The target was the E2 ubiquitin-conjugating protein Mms2 from Coemansia.

Target sequence: MAKVPRNFRLLDELEKSEKGASDGSCTYGLERPEDDIFMVNWVGSILGPHNSLFQNRIYTLKLTCGENYPEVPPTVVFVTKINLGTVVGPDGTVDPKQLDVLNRWEPTSSHTLQSVLSGLRSLMSKDPYRKIPQPEEGSTYPAKKPDAAAACK

Starting minibinder sequence: SSLPLEELEEIVDYIKDLEKRVTSDRVREMFKKQIEIQIEYLEEFKEQLKESDFKDEEEKEERLEKVDRLIERLR

The two are predicted to dock like this:
Amino acid sequence: MAKVPRNFRLLDELEKSEKGASDGSCTYGLERPEDDIFMVNWVGSILGPHNSLFQNRIYTLKLTCGENYPEVPPTVVFVTKINLGTVVGPDGTVDPKQLDVLNRWEPTSSHTLQSVLSGLRSLMSKDPYRKIPQPEEGSTYPAKKPDAAAACK
Amino acid sequence: SSLPLEELEEIVDYIKDLEKRVTSDRVREMFKKQIEIQIEYLEEFKEQLKESDFKDEEEKEERLEKVDRLIERLR
Repeated sequence: MAKVPRNFRLLDELEKSEKGASDGSCTYGLERPEDDIFMVNWVGSILGPHNSLFQNRIYTLKLTCGENYPEVPPTVVFVTKINLGTVVGPDGTVDPKQLDVLNRWEPTSSHTLQSVLSGLRSLMSKDPYRKIPQPEEGSTYPAKKPDAAAACK
Repeated sequence: SSLPLEELEEIVDYIKDLEKRVTSDRVREMFKKQIEIQIEYLEEFKEQLKESDFKDEEEKEERLEKVDRLIERLR
């Protein structure tokens, strides 16, 4: 069978995000849909789950789909500060080894941008994460320098 | 050197199936842009096929015709 066409796979994911079927707990979309022809840069949001110290907070994330998506999983970086133990590093980057969907990533219809956000929200709802004291609401990680990204074609 | 025609047919089949499922106007507009890119790829593949040293002219013509049909399916 031919390789899954990256851009059409991402269009399918975008369609699912825009149908309005979401329950509002997680949303995602293109950061700059007018300019991002190859759908590289995505923005996601997660509503902090009930019965947790994330409750009533909205967490914004950047998801980056590289050239080899979906064979290679997206990279995921929180914009909103969060304490999720070692799952999220000091610059907001999600450690792919510590999120099941990223650690066991397969280029199938079940491993998607939606499933990444849902997986993170699931962690937030469970012990010990749900009881971890959080940074000030709405605080954000400092922006990264863009020089490394400019070196890639 | 070039992607086999069978794989191109499978890709076009996938694209047309996805097209049937898209209902969002925004996604449809982006879908059209991606279709144009895919057509450009097929046009380039067609030019490479024309320039190839294919000994069997009947087979070469048949392959060119298949590429034209794939392009027309996307339009």

All structures and outcomes here were computed, so they represent predictions rather than measurements of affinity.

The first step changed V to I at position 22 of the binder, and was expected to enhance affinity. Both side chains only grazed the target's E15 from this loop position, so the contacts did not explain the gain. This design became the parent.

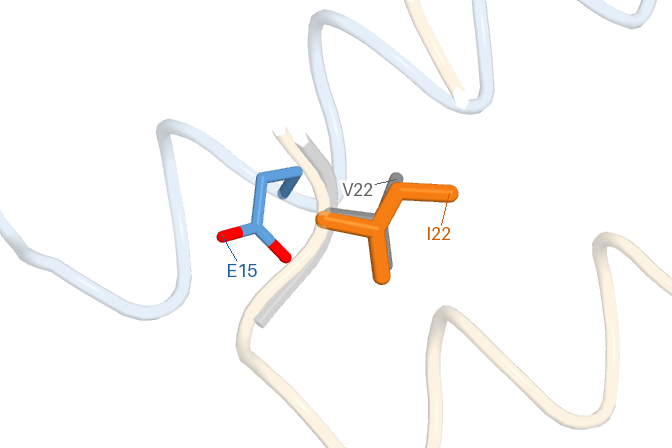
V to I at position 22 near target E15, with the old side chain gray, the new one orange and target residues blue. Here and below, any dashes link polar atoms that lie close in one sampled model; the text counts only contacts that most of the models share.

The next step combined Y to N at position 14, Q to R at 34 and I to Y at 35. The modelled interaction got weaker. Binder Y14 had touched the target's V4 and F8 and hydrogen-bonded to D12, whereas the smaller N reached A2 and the K3 backbone. Binder R34 lost the hydrogen bond to target N7, and Y35 still met target F8. Losing the ring at 14 may have mattered, but no mutation was isolated. The parent stayed.

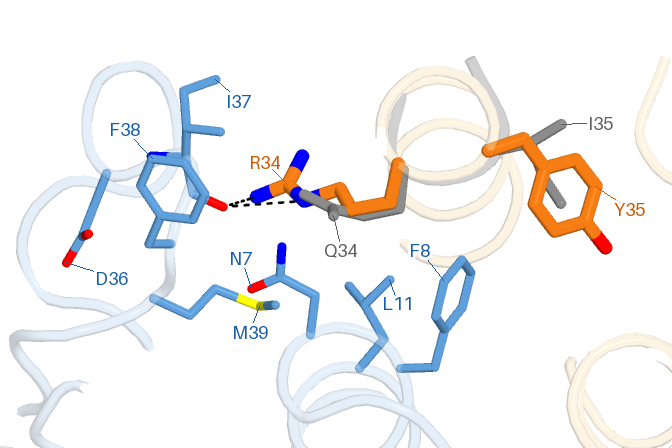
Q to R at 34 and I to Y at 35, with target N7, F8, L11 and I37.

Changing S to A at position 24 was expected to hurt greatly, and was dropped. The serine's backbone had hydrogen-bonded to target E15; alanine made no lasting contact, and the binder sat differently. Since alanine has the same backbone, the serine hydroxyl may have helped shape the loop leading into helix 2.

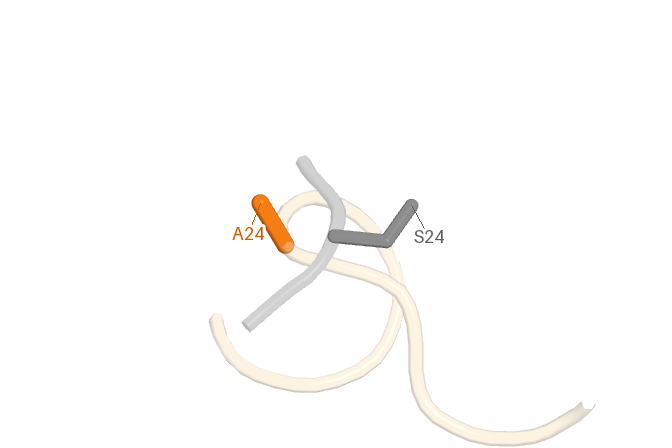
S to A at 24, with the old binder laid onto the new pose and no target residue near enough to draw.

With E to S at position 10, R to K at 26 and M to Q at 30, the binder was predicted to bind more weakly. Position 10 lost its hydrogen bond to the target's A2 backbone, and position 26 its salt bridge to target E18. Binder M30 had nestled among the target's hydrophobic L11, L14, L30 and M39, while polar Q instead hydrogen-bonded to the P33 backbone. None was kept.

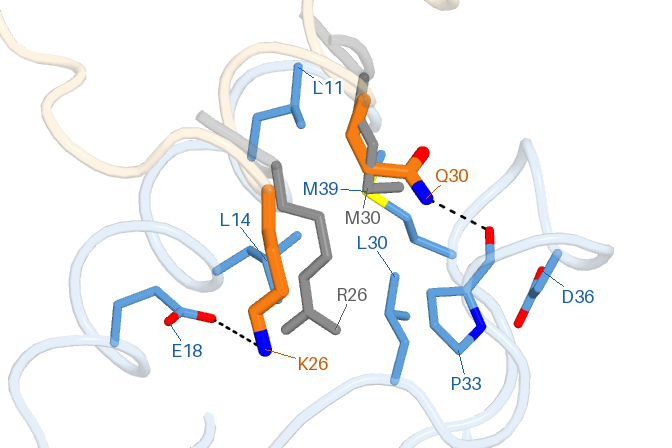
M to Q at 30 and R to K at 26, with target L11, L14, E18, L30, P33 and M39.

R to K at position 26, taken alone, left predicted affinity about the same. Lysine only brushed the target's E18 and P33, so the salt bridge seemed dispensable, and the previous loss probably arose at position 10 or 30. The parent was retained.

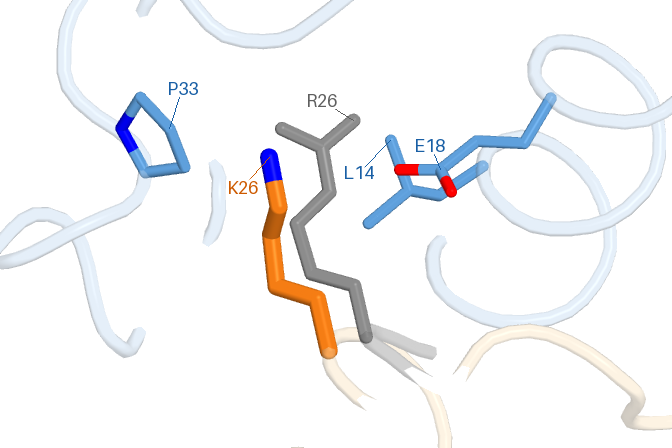
R to K at 26, with target L14, E18 and P33.

Next came M to V at position 30, which was predicted to bind far worse. Of the methionine's partners on the target, valine kept L11 but lost L14, L30 and M39. It was probably too short for this hydrophobic patch, and was discarded.

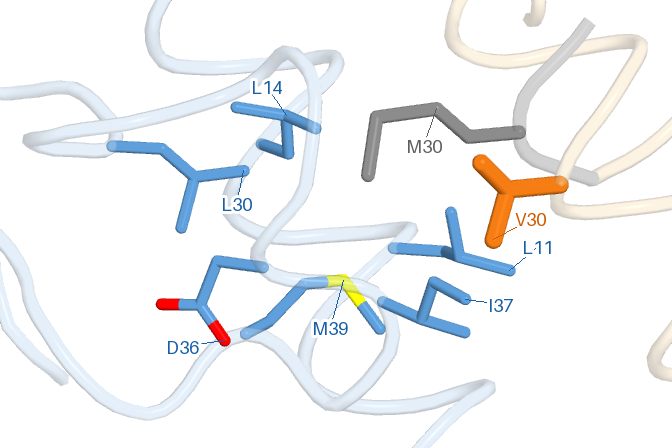
M to V at 30, with target L11, L14, L30 and M39.

The following step made E to D at position 7, V to I at 27 and Q to S at 34, and the modelled interaction got stronger. Binder D7 remained against target A2. The larger I27 kept the target's L14 and E15 and also reached E18. Binder S34 gave up glutamine's hydrogen bonds to the target's N7 and I37 backbone, touching only F8. Fuller packing at 27 was a plausible cause, though not tested alone. All three mutations entered the parent.

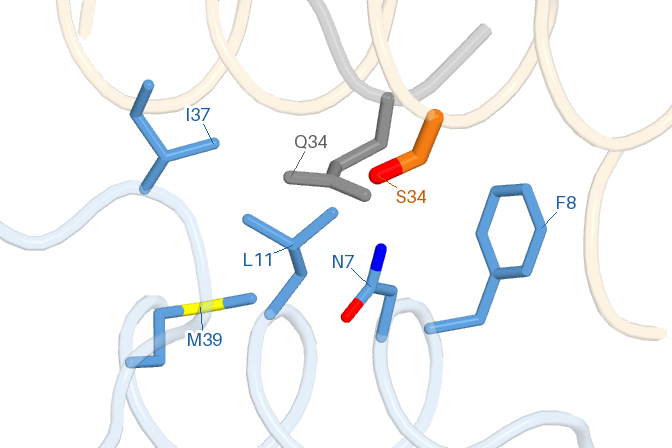
Q to S at 34, with target N7, F8, L11 and I37.

Together, I to E at position 11, L to I at 18 and M to L at 30 were expected to reduce affinity sharply. Binder E11 kept target P5 but lost A2, as did binder D7 and E10, suggesting that the new charge unsettled the grip on the target's N-terminus. Binder I18 retained the target's F8 and D12, while position 30 touched only target L11. The set was rejected.

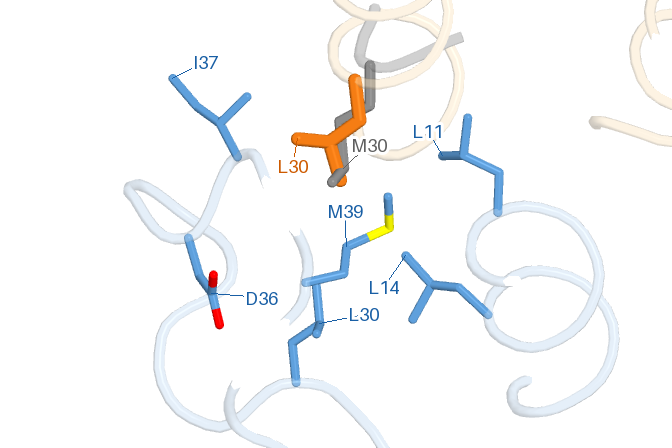
M to L at 30, with target L11, L14, L30 and M39.

Another step introduced E to L at position 10, Y to T at 14, L to P at 18 and S to F at 34. It was predicted to bind worse. The binder shifted, with L10 and T14 meeting target I58 and F34 meeting target G24. Position 18 lost the target's F8 and D12, and proline, lacking a backbone NH, may have distorted helix 1. The parent was unchanged.

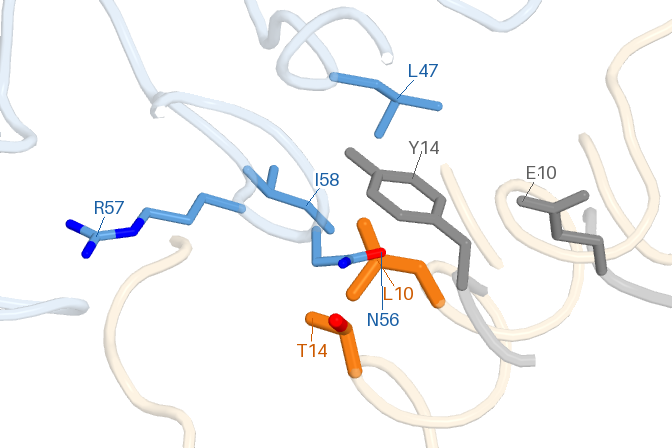
E to L at 10 and Y to T at 14, with the old binder laid onto the new pose near target N56 and I58.

Pairing M to L at position 30 with I to V at 35 made little difference to predicted binding. Leucine lightly touched a broad area, including the target's L11, L14, P33 and M39, and valine kept target F8. Binder S34 gained a hydrogen bond to target N7, while binder T23 lost its bonds to target E15. Leucine thus seemed tolerable at 30, but the pair was not adopted.

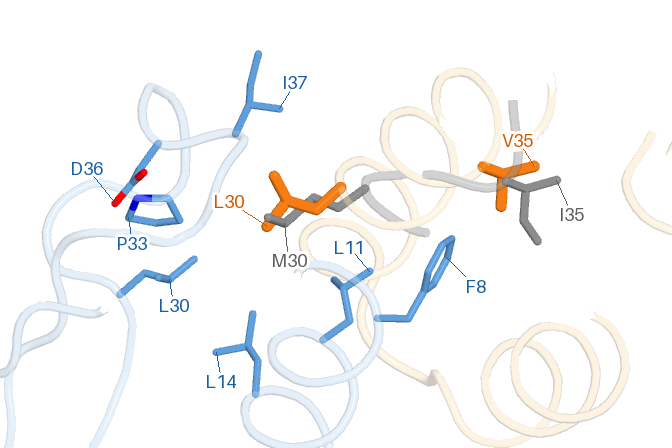
M to L at 30 and I to V at 35, with target F8, L11, L14 and P33.

Then came D to F at position 7, I to Y at both 11 and 15, and I to W at 27. The modelled interaction got much weaker. The old residues had fitted against the target's A2, P5, F8 and L14, and the variant could not be placed reliably. Crowding by the rings was possible, but no contacts could confirm it. The parent stayed.

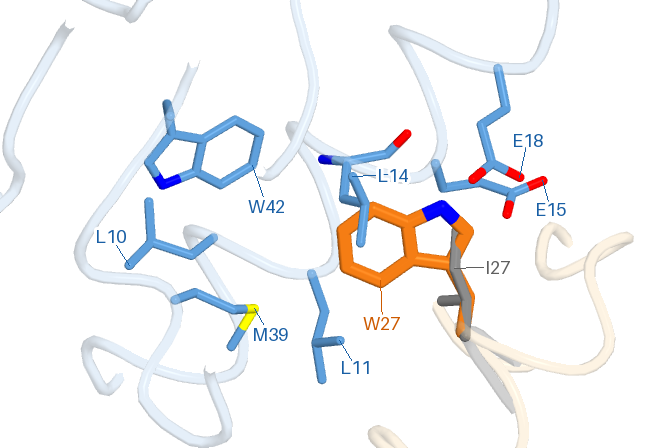
I to W at 27, with the variant laid onto the earlier pose beside target L14, E15 and E18.

Mutating I to M at position 15, R to K at 21 and I to M at 22 was expected to hurt badly. Binder M15 added target P5 to its F8 contact, and M22 rested against target E15. However, K21 lost arginine's salt bridge to target D12, suggesting that positive charge alone was insufficient. These mutations were dropped.

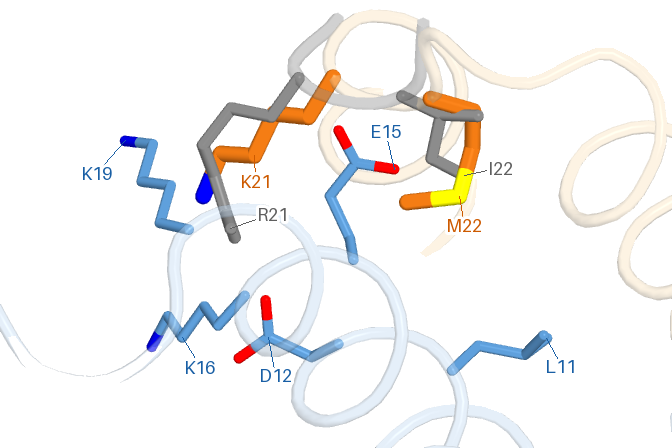
R to K at 21 and I to M at 22, with target D12, E15 and K16.

A variant with Y to L at position 14 and I to R at both 22 and 27 was predicted to bind far more weakly. Its placement was too uncertain to read contacts from. It removed the ring beside the target's V4 and D12 and put a charge where isoleucine had covered target L14, either of which could have been costly. It was set aside.

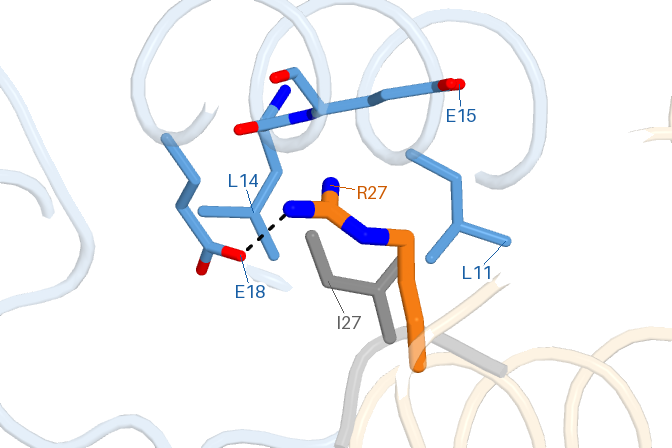
I to R at 27, with target L11, L14, E15 and E18.

On its own, R to N at position 21 was expected to reduce affinity greatly. Short, neutral asparagine lost the salt bridge to target D12 and only skimmed E15 and K19. As with lysine, this pointed to the value of arginine's reach and guanidinium group, despite the like charge of target K16 nearby. The parent kept R21.

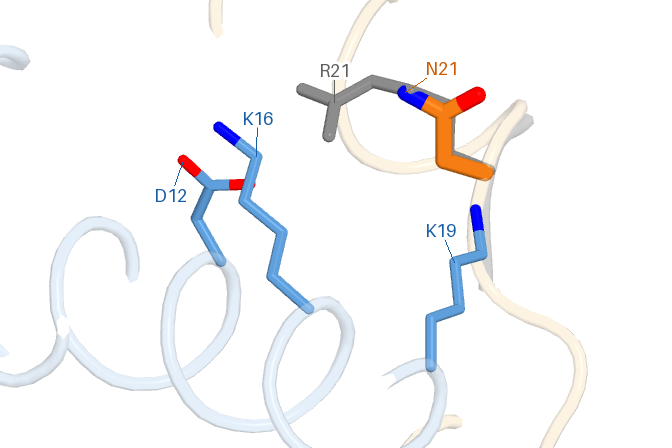
R to N at 21, with target D12, K16 and K19.

With Y to F at position 14 and Q to Y at 38, the binder was predicted to bind more tightly. Binder F14 lost the hydrogen bond to target D12 but lay against V4, F8 and D12. Binder Y38 added target P5 to the F8 contact, and R21 gained a salt bridge to target E15. Aromatic packing around target F8 plausibly helped, though neither mutation was isolated. Both joined the parent.

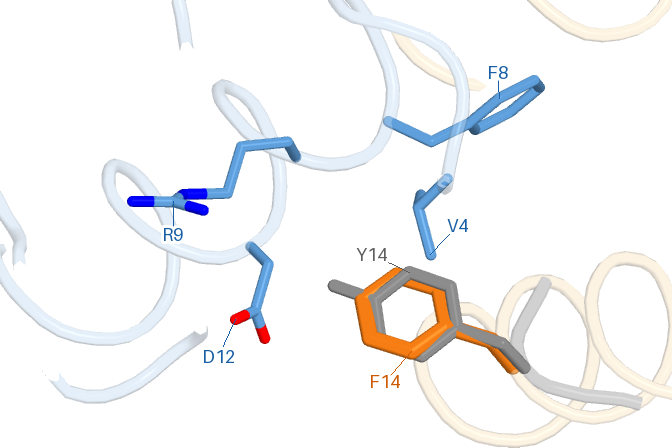
Y to F at 14, with target V4, F8, R9 and D12.

A further step combined R to V at position 26, E to K at 29, M to L at 30 and I to V at 35, and was expected to help. Binder V26 kept target P33, V35 kept target F8, and L30 again made light, scattered contacts. Position 29 had no lasting contact before or after, while binder I37 now met target F38. The last two mutations had been neutral together earlier, hinting at a role for 26 or 29, but the contacts gave no clear explanation. All were kept.

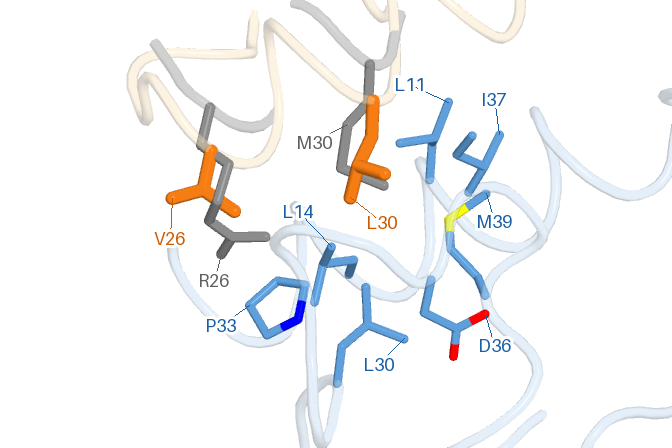
M to L at 30 and R to V at 26, with target L11, L14, L30 and P33.

This was the best design overall, predicted to bind far better than the starting one, with a confidently modelled interface.

Final sequence: SSLPLEDLEEIVDFIKDLEKRITSDVIRKLFKKSVEIYIEYLEEFKEQLKESDFKDEEEKEERLEKVDRLIERLR

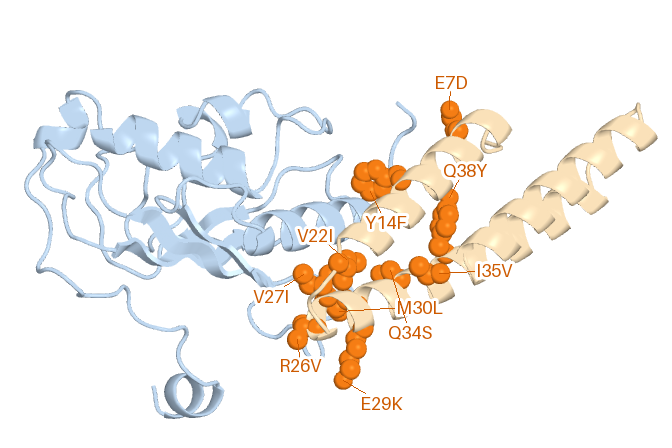
The final complex, with the target pale blue, the binder pale orange and side chains that differ from the start as orange spheres.

The predictions favored a binder that surrounded target F8 with nonpolar and aromatic side chains: F14, I15, F31, V35 and Y38, with a small S34 alongside. They favored binder E10 and I11 against the target's N-terminus, L18 against target L11, and I27 against target L14. Position 30 suited methionine or leucine, probably because both could reach along the target's hydrophobic patch. Among polar residues, the clearest preferences were arginine at 21, paired with the target's D12 and E15, and serine at 24.

The predictions argued most directly against alanine at 24, asparagine at 21 and valine at 30. Less certainly, since these came in combinations, they disfavored lysine at 21, losing the ring at 14, charges at 11 or 27, proline at 18, and several bulky aromatics in place of smaller interface residues.